The target was the FAD assembly factor SdhE from Phyllobacteriaceae.

Target sequence: MQDNRATPMDDTNRRKQLIYRANHRGIKEMDIILGGFAERHVMGLDAESLDRFEAIMAEADRDLLSWFTGELPLPGHIDGPLFEAILADTLAARG

Starting nanobody (VHH), numbered sequentially along the chain: QVQLVESGGGLVQAGGSLRLSCAASGASISNIIMTWFRQAPGKEREFVAAVLPGGTSITYLPSVKGRFTISRDNAKNTVYLQMSSLKPEDTAVYYCGGLDIARSGFGGIQDYWGQGTQVTVSS

All structures and binding outcomes described here were computed from models of the complex, and none was measured.

The substitution I109F, in CDR3 of the binder, was predicted to be binding-neutral. The isoleucine had only grazed target R94, whereas the phenylalanine rested against it. Elsewhere, binder F106 lost its packing against target E29, so one contact may simply have been traded for another. The starting design remained the incumbent, the best design so far and the parent of the next variant.

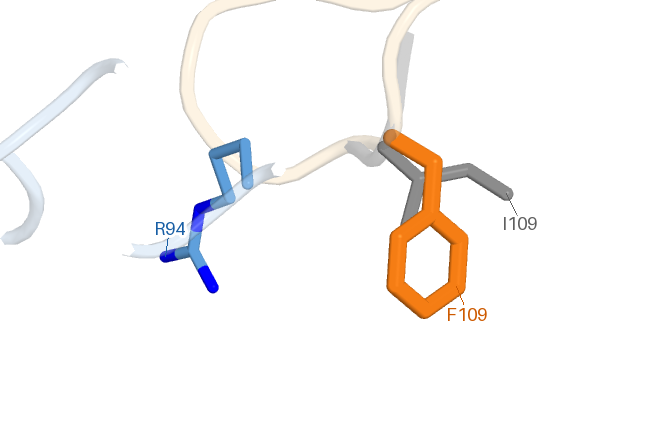
I109F beside target R94, with the old side chain in gray, the new one in orange and the target in blue. Only one of the repeated predictions is pictured each time, with dashes for its possible hydrogen bonds; some don't hold up in repeat predictions, and the text doesn't count them.

With L99N, also in CDR3, predicted binding came out weaker than for the incumbent. The leucine had made light contact with target L91, and the asparagine variant could not be placed on the target with confidence. A polar amide was probably a poor neighbor for that hydrophobic side chain. The binder kept L99.

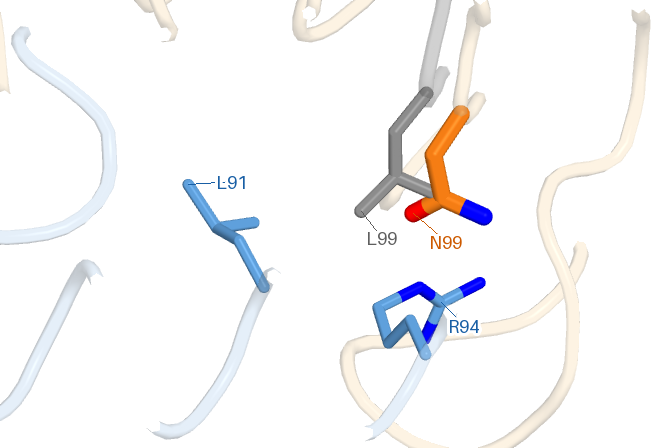
L99N with target residues L91 and R94.

For the binder carrying I109V, the modeled association with the target was on par with that of the incumbent. Valine, one carbon smaller than isoleucine, brushed target R94 just as lightly. The extra carbon appeared to contribute little, and the substitution was not adopted.

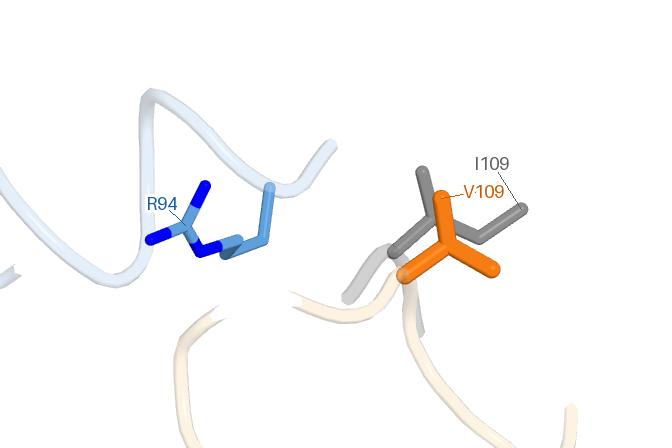
I109V next to target R94.

T59R, in CDR2, was a large loss for predicted binding. The threonine had sat against A88 on a target helix, but the arginine variant gave no reliable binding orientation. A small residue such as alanine allows a close approach to a helix, which may have left no room for a long, charged side chain. The binder retained T59.

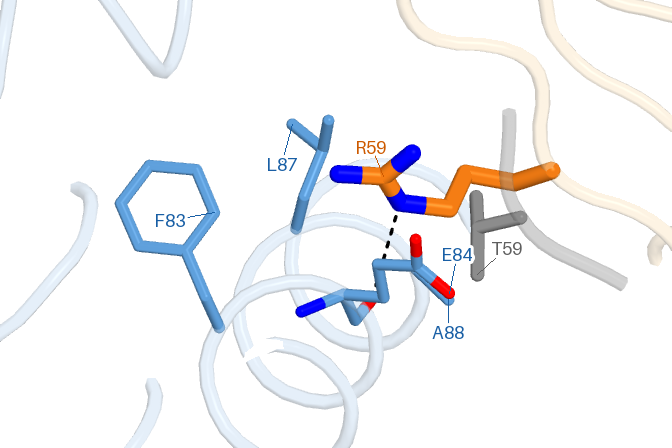
T59R with target F83, E84, L87 and A88.

With L52I, in CDR2, computed binding came out about equal to that of the incumbent. Leucine had contacted both G70 in a target loop and L87 in a target helix, while isoleucine kept only the G70 contact. An aliphatic side chain of the same size thus seemed acceptable despite its different branching. It offered no advantage, and leucine stayed.

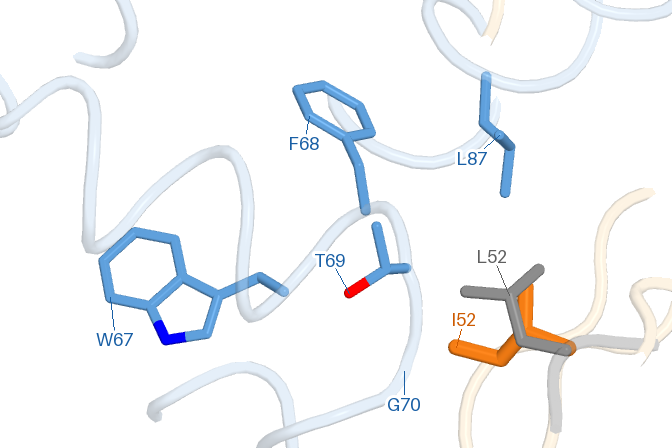
L52I among target W67, F68, T69, G70 and L87.

For the binder carrying F106H, in CDR3, association was predicted to be disfavored relative to the incumbent. The phenylalanine had nestled among target E29, I33, F68, L87, T90 and L91, while its backbone formed hydrogen bonds to target E29 and R94. The placement of the histidine variant was uncertain. Its smaller, more polar ring probably suited this largely hydrophobic pocket less well, and the variant was set aside.

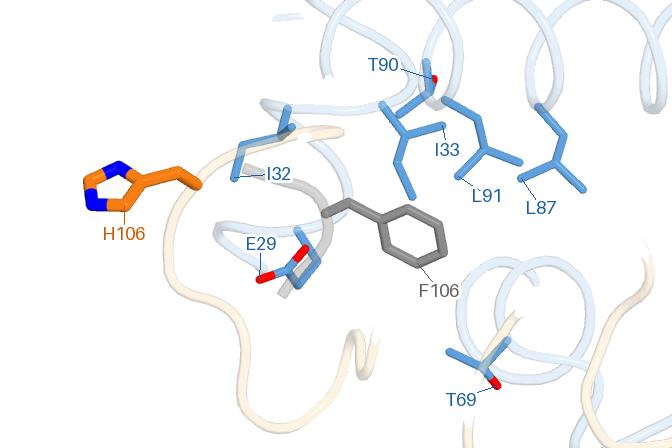
F106H laid onto the incumbent's pose, with target residues including E29, I33, L87, T90 and L91.

I58T, in CDR2, was a predicted gain for binding. Both isoleucine and threonine made only marginal contact with target E84, and binder F106 ceased to pack against target E29 and L87. A small polar residue may be more suitable than a hydrophobic one near a glutamate, but the contacts did not explain the improvement. The I58T variant became the incumbent.

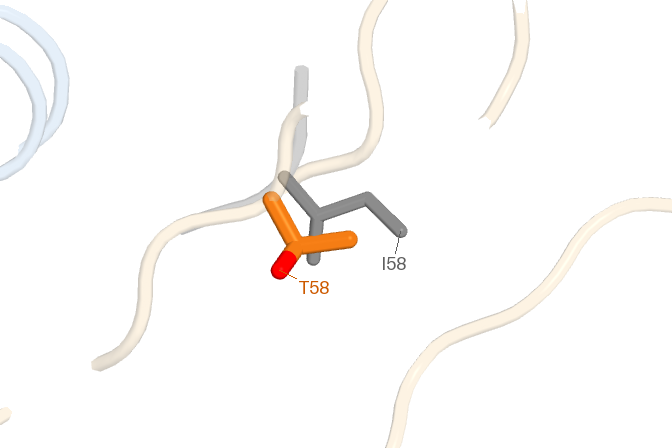
I58T, with no target residue near enough to be drawn.

With L52W, modeled binding came out much weaker than for the new incumbent. Where leucine had fitted against target G70 and L87, tryptophan left the binder without a dependable pose. Because isoleucine had been tolerated here, the likely difficulty was the bulk of the indole ring. The substitution was rejected.

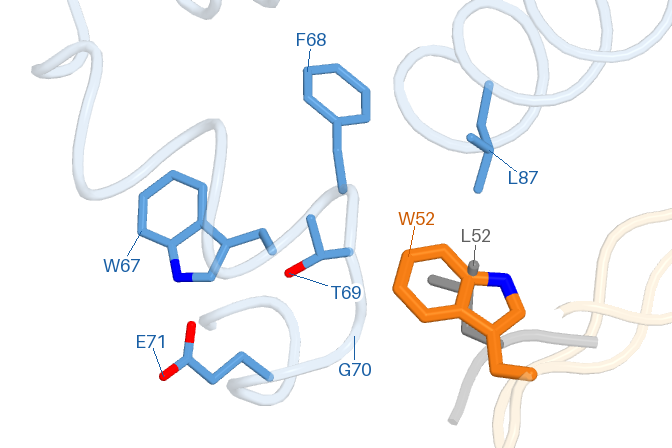
L52W with the target stretch from W67 to E71, and target L87.

For the binder carrying Q110F, in CDR3, the predicted association was favored over that of the incumbent. Glutamine had scarcely reached target R94, whereas phenylalanine lay against target L91, R94 and G95. Packing was also gained between binder I33 and target L91, and between binder F37 and target A92. An aromatic ring can cover both a leucine and the aliphatic stem of an arginine, so it plausibly extended the hydrophobic interface to the end of the target helix. Q110F was carried forward alongside I58T.

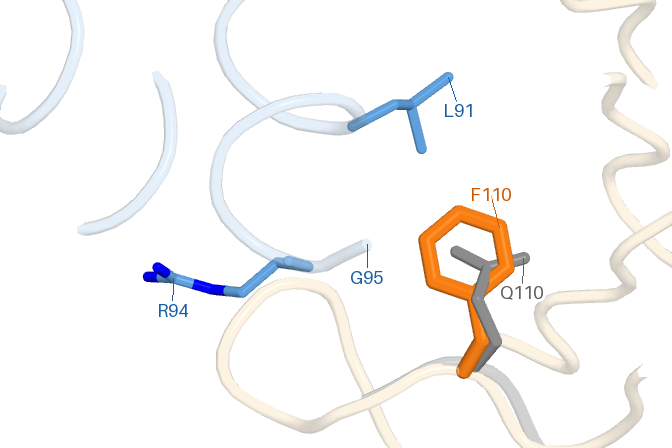
Q110F with target L91, R94 and G95.

L52H was computed to be a large loss for binding. The histidine formed a hydrogen bond to the backbone of target F68 and contacted target T69 and G70, but gave up the leucine's contact with target L87. Binder F106 regained its packing against that residue, while binder I33 lost its packing against target L91. The new hydrogen bond apparently did not repay the cost of putting a polar ring in place of an aliphatic side chain, and the incumbent stood.

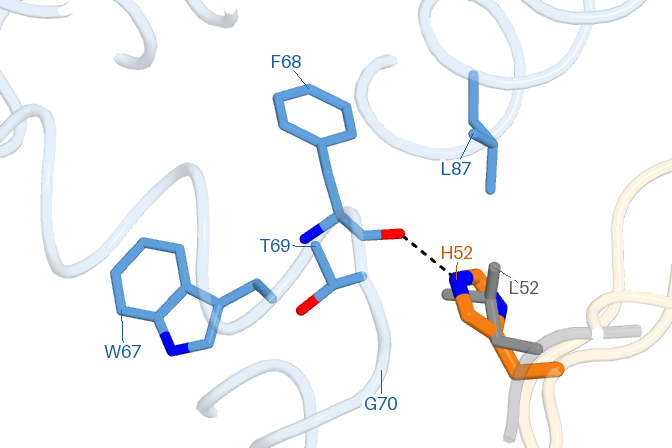
L52H among target W67, F68, T69, G70 and L87.

With F106V, predicted binding came out far weaker than for the incumbent. Phenylalanine had contacted target I33, F68, T90 and L91 in addition to making its backbone hydrogen bonds, but valine held no persistent contact, and the binder shifted on the target. In the new arrangement, binder T35 and F37 met target L91, and binder R45 met target G95. Binder T59, however, lost its hydrogen bond to the backbone of target E84 and its contact with target L87, and binder F110 parted from target L91. Valine was probably too short to fill the pocket, and the shift suggested that the ring had helped to position the whole binder. The variant was discarded.

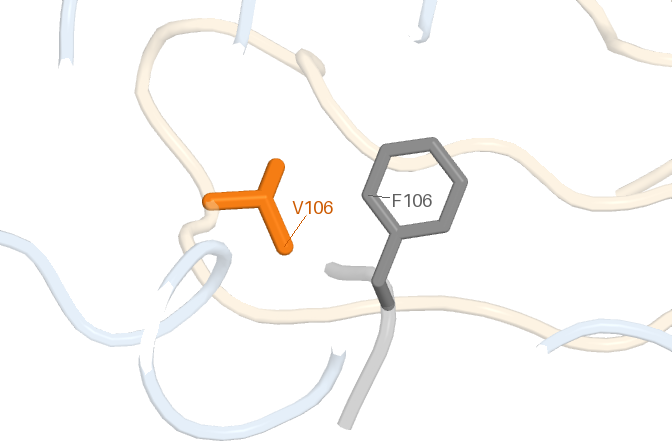
F106V, with the old binder laid onto the new pose and no target residue near enough to be drawn.

For the binder carrying F106W, the modeled association was disfavored relative to the incumbent. Tryptophan stayed in the pocket, keeping contact with target I33, F68 and T90 and adding packing against target E29, T69 and L87. Its backbone still bonded to target R94, but the hydrogen bond to E29 and the contact with target L91 were gone. The larger ring may have displaced the loop enough to outweigh the added packing. Phenylalanine was retained, although both aromatic replacements had fared less badly than valine.

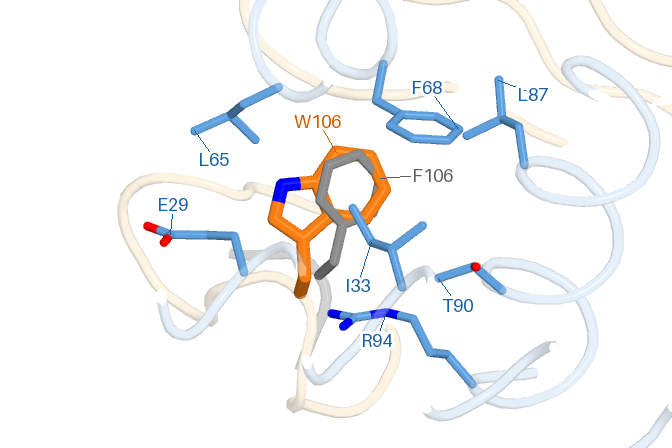
F106W with target residues including E29, I33, F68, L87, T90 and R94.

G105D, in CDR3, was a large predicted loss for binding. Glycine had lightly touched target E29, and aspartate made only glancing contact with target K28 and E29. The neighboring binder residue, F106, lost its backbone hydrogen bond to E29, and binder F37 lost its packing against target A92. Repulsion between the carboxylates was one plausible cause, and another was that the loop needed a conformation most accessible to glycine. The binder kept G105.

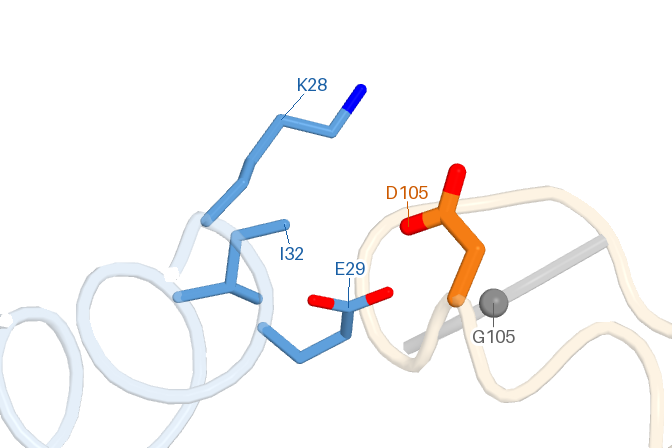
G105D with target K28, E29 and I32.

With L52N, computed binding came out much weaker than for the incumbent. Leucine had rested against target G70 and L87, whereas the asparagine variant yielded no trustworthy complex. The two side chains are similar in size and branching, which pointed to polarity as the problem, in agreement with the histidine result. The incumbent was unchanged.

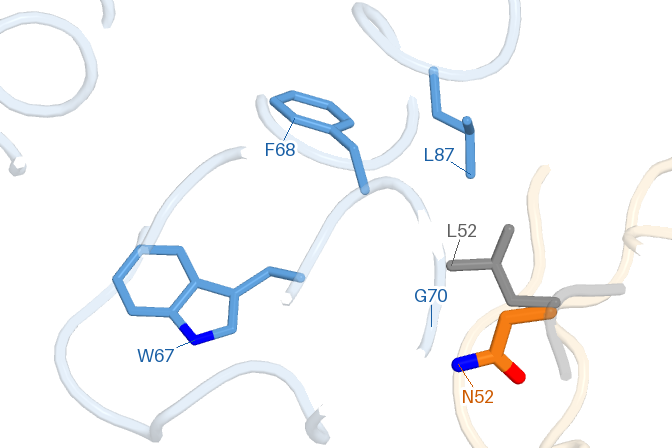
L52N laid onto the incumbent's pose, with target W67, F68, G70 and L87.

For the binder carrying P53H, in CDR2, association was predicted to be strongly disfavored relative to the incumbent. Proline had only skimmed target T69 and G70. Histidine packed against T69 and hydrogen-bonded to its backbone through both main chain and side chain, and binder L52 also gained contact with T69. These added contacts did not account for the loss. Proline restricts the backbone and may have held CDR2 in a shape suited to the target. It was kept.

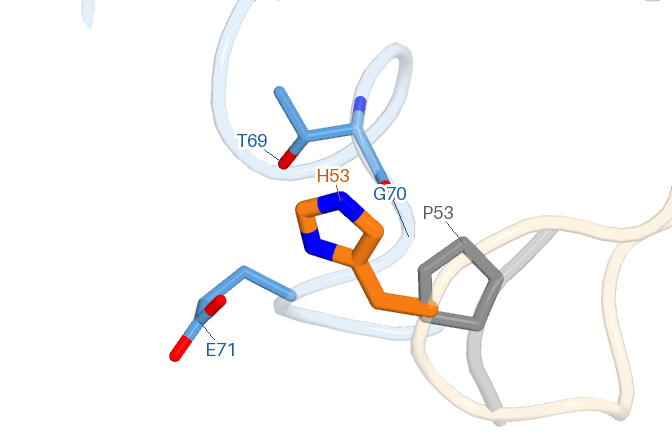
P53H with target T69, G70 and E71.

L52T was a loss for modeled binding. Threonine preserved the contact with target G70 but did not reach target L87, against which binder F106 now packed. Isoleucine had given up the same contact without a penalty, so the smaller size and polar hydroxyl of threonine were the more likely causes. Leucine again remained in place.

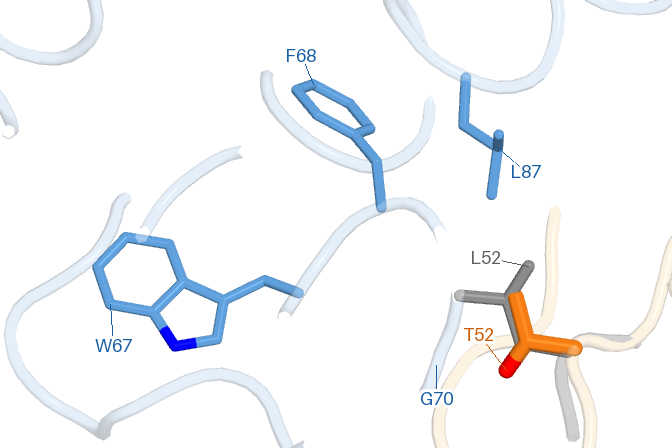
L52T with target W67, F68, G70 and L87.

With A50N, in CDR2, predicted binding came out far weaker than for the incumbent. Asparagine pressed against target L91, which alanine had only brushed, and binder F106 gained packing against target E29 and L87. At the same time, binder T59 lost both its hydrogen bond to the backbone of target E84 and its contact with L87, and binder F37 came away from target A92. The larger, polar side chain probably disturbed the seating of the helix on the binder. Alanine was retained.

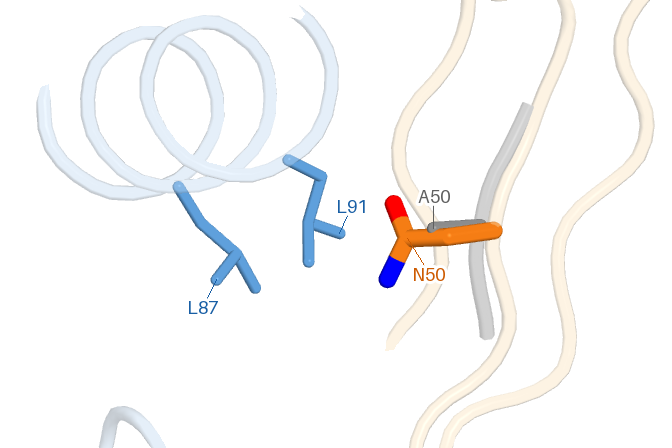
A50N with target L87 and L91.

For the binder carrying P53S, the computed association was strongly disfavored relative to the incumbent. Serine replaced the proline's faint contacts with target T69 and G70 by a hydrogen bond to the T69 backbone, and binder F106 gained contact with target L87. A small replacement had now fared as poorly as a large one, although both added hydrogen bonding. This supported the inference that proline mattered through loop shape, and the variant was not adopted.

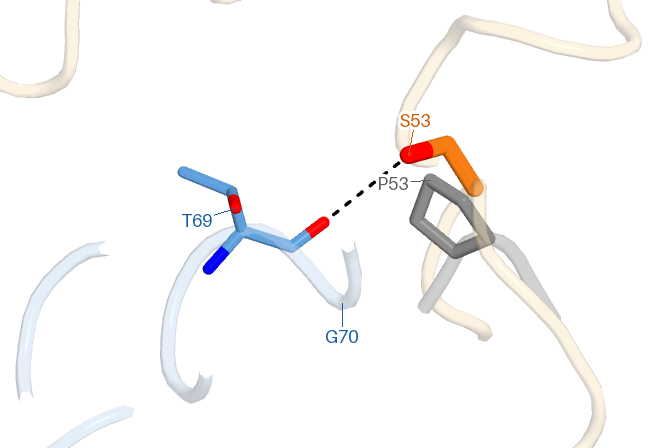
P53S with target T69 and G70.

I109G was a gain for predicted binding. Like isoleucine, glycine hardly engaged target R94, and the only added packing lay elsewhere, between binder L52 and target F68. The local contacts therefore offered no clear explanation. Phenylalanine and valine had been neutral here, albeit in the starting design, so the benefit may have come from the backbone freedom of glycine, which could have let CDR3 settle with less strain. The substitution was carried forward.

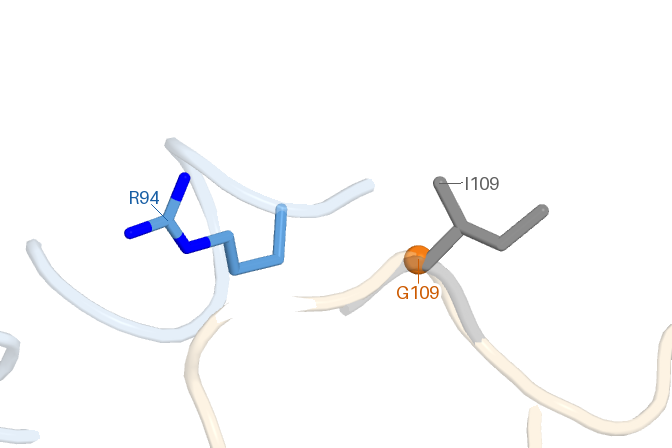
I109G next to target R94.

The best design of the series combined I58T, I109G and Q110F. It was predicted to bind far better than the starting nanobody, and its interface was modeled with confidence.

Final sequence: QVQLVESGGGLVQAGGSLRLSCAASGASISNIIMTWFRQAPGKEREFVAAVLPGGTSTTYLPSVKGRFTISRDNAKNTVYLQMSSLKPEDTAVYYCGGLDIARSGFGGGFDYWGQGTQVTVSS

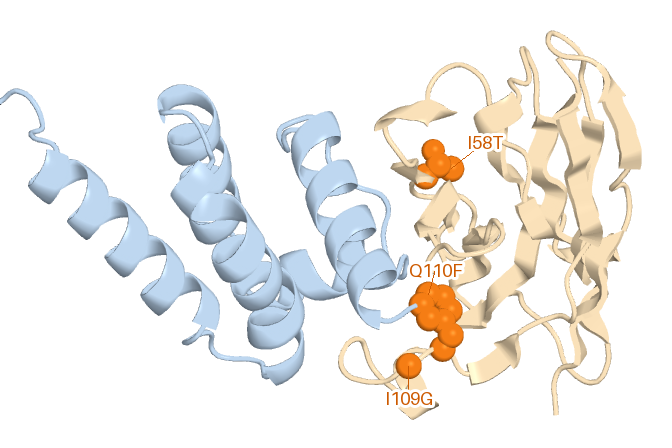
The whole final complex, with the target in pale blue, the binder in pale orange and the side chains that differ from the start as orange spheres.

Taken together, the predictions favored a binder that covered the hydrophobic face of the target helix around L87, A88 and L91, along with the adjacent target segment from F68 to G70. In CDR3, this called for phenylalanine at position 106, with its ring among target I33, F68, T90 and L91 and its backbone bonded to target E29 and R94. Phenylalanine was also favored at binder position 110, against target L91, R94 and G95. In CDR2, position 52 needed a medium-sized aliphatic side chain, leucine or isoleucine, and the compact T59 suited the close approach to target E84, L87 and A88. Framework residues F37, F47 and W113 added aromatic packing, and binder K65 formed a salt bridge with target E84, although none of these was varied.

Binder positions with little direct contact mattered as well. The models preferred glycine at 105 and 109, proline at 53, alanine at 50, threonine at 58 and leucine at 99. They disfavored polar replacements at 50, 52, 99 and 106, tryptophan at 52 or 106, valine at 106, arginine at 59, and an acidic residue at 105 near target E29. New hydrogen bonds to the target backbone did not make up for the loss of a well-fitted hydrophobic side chain or of the CDR2 proline.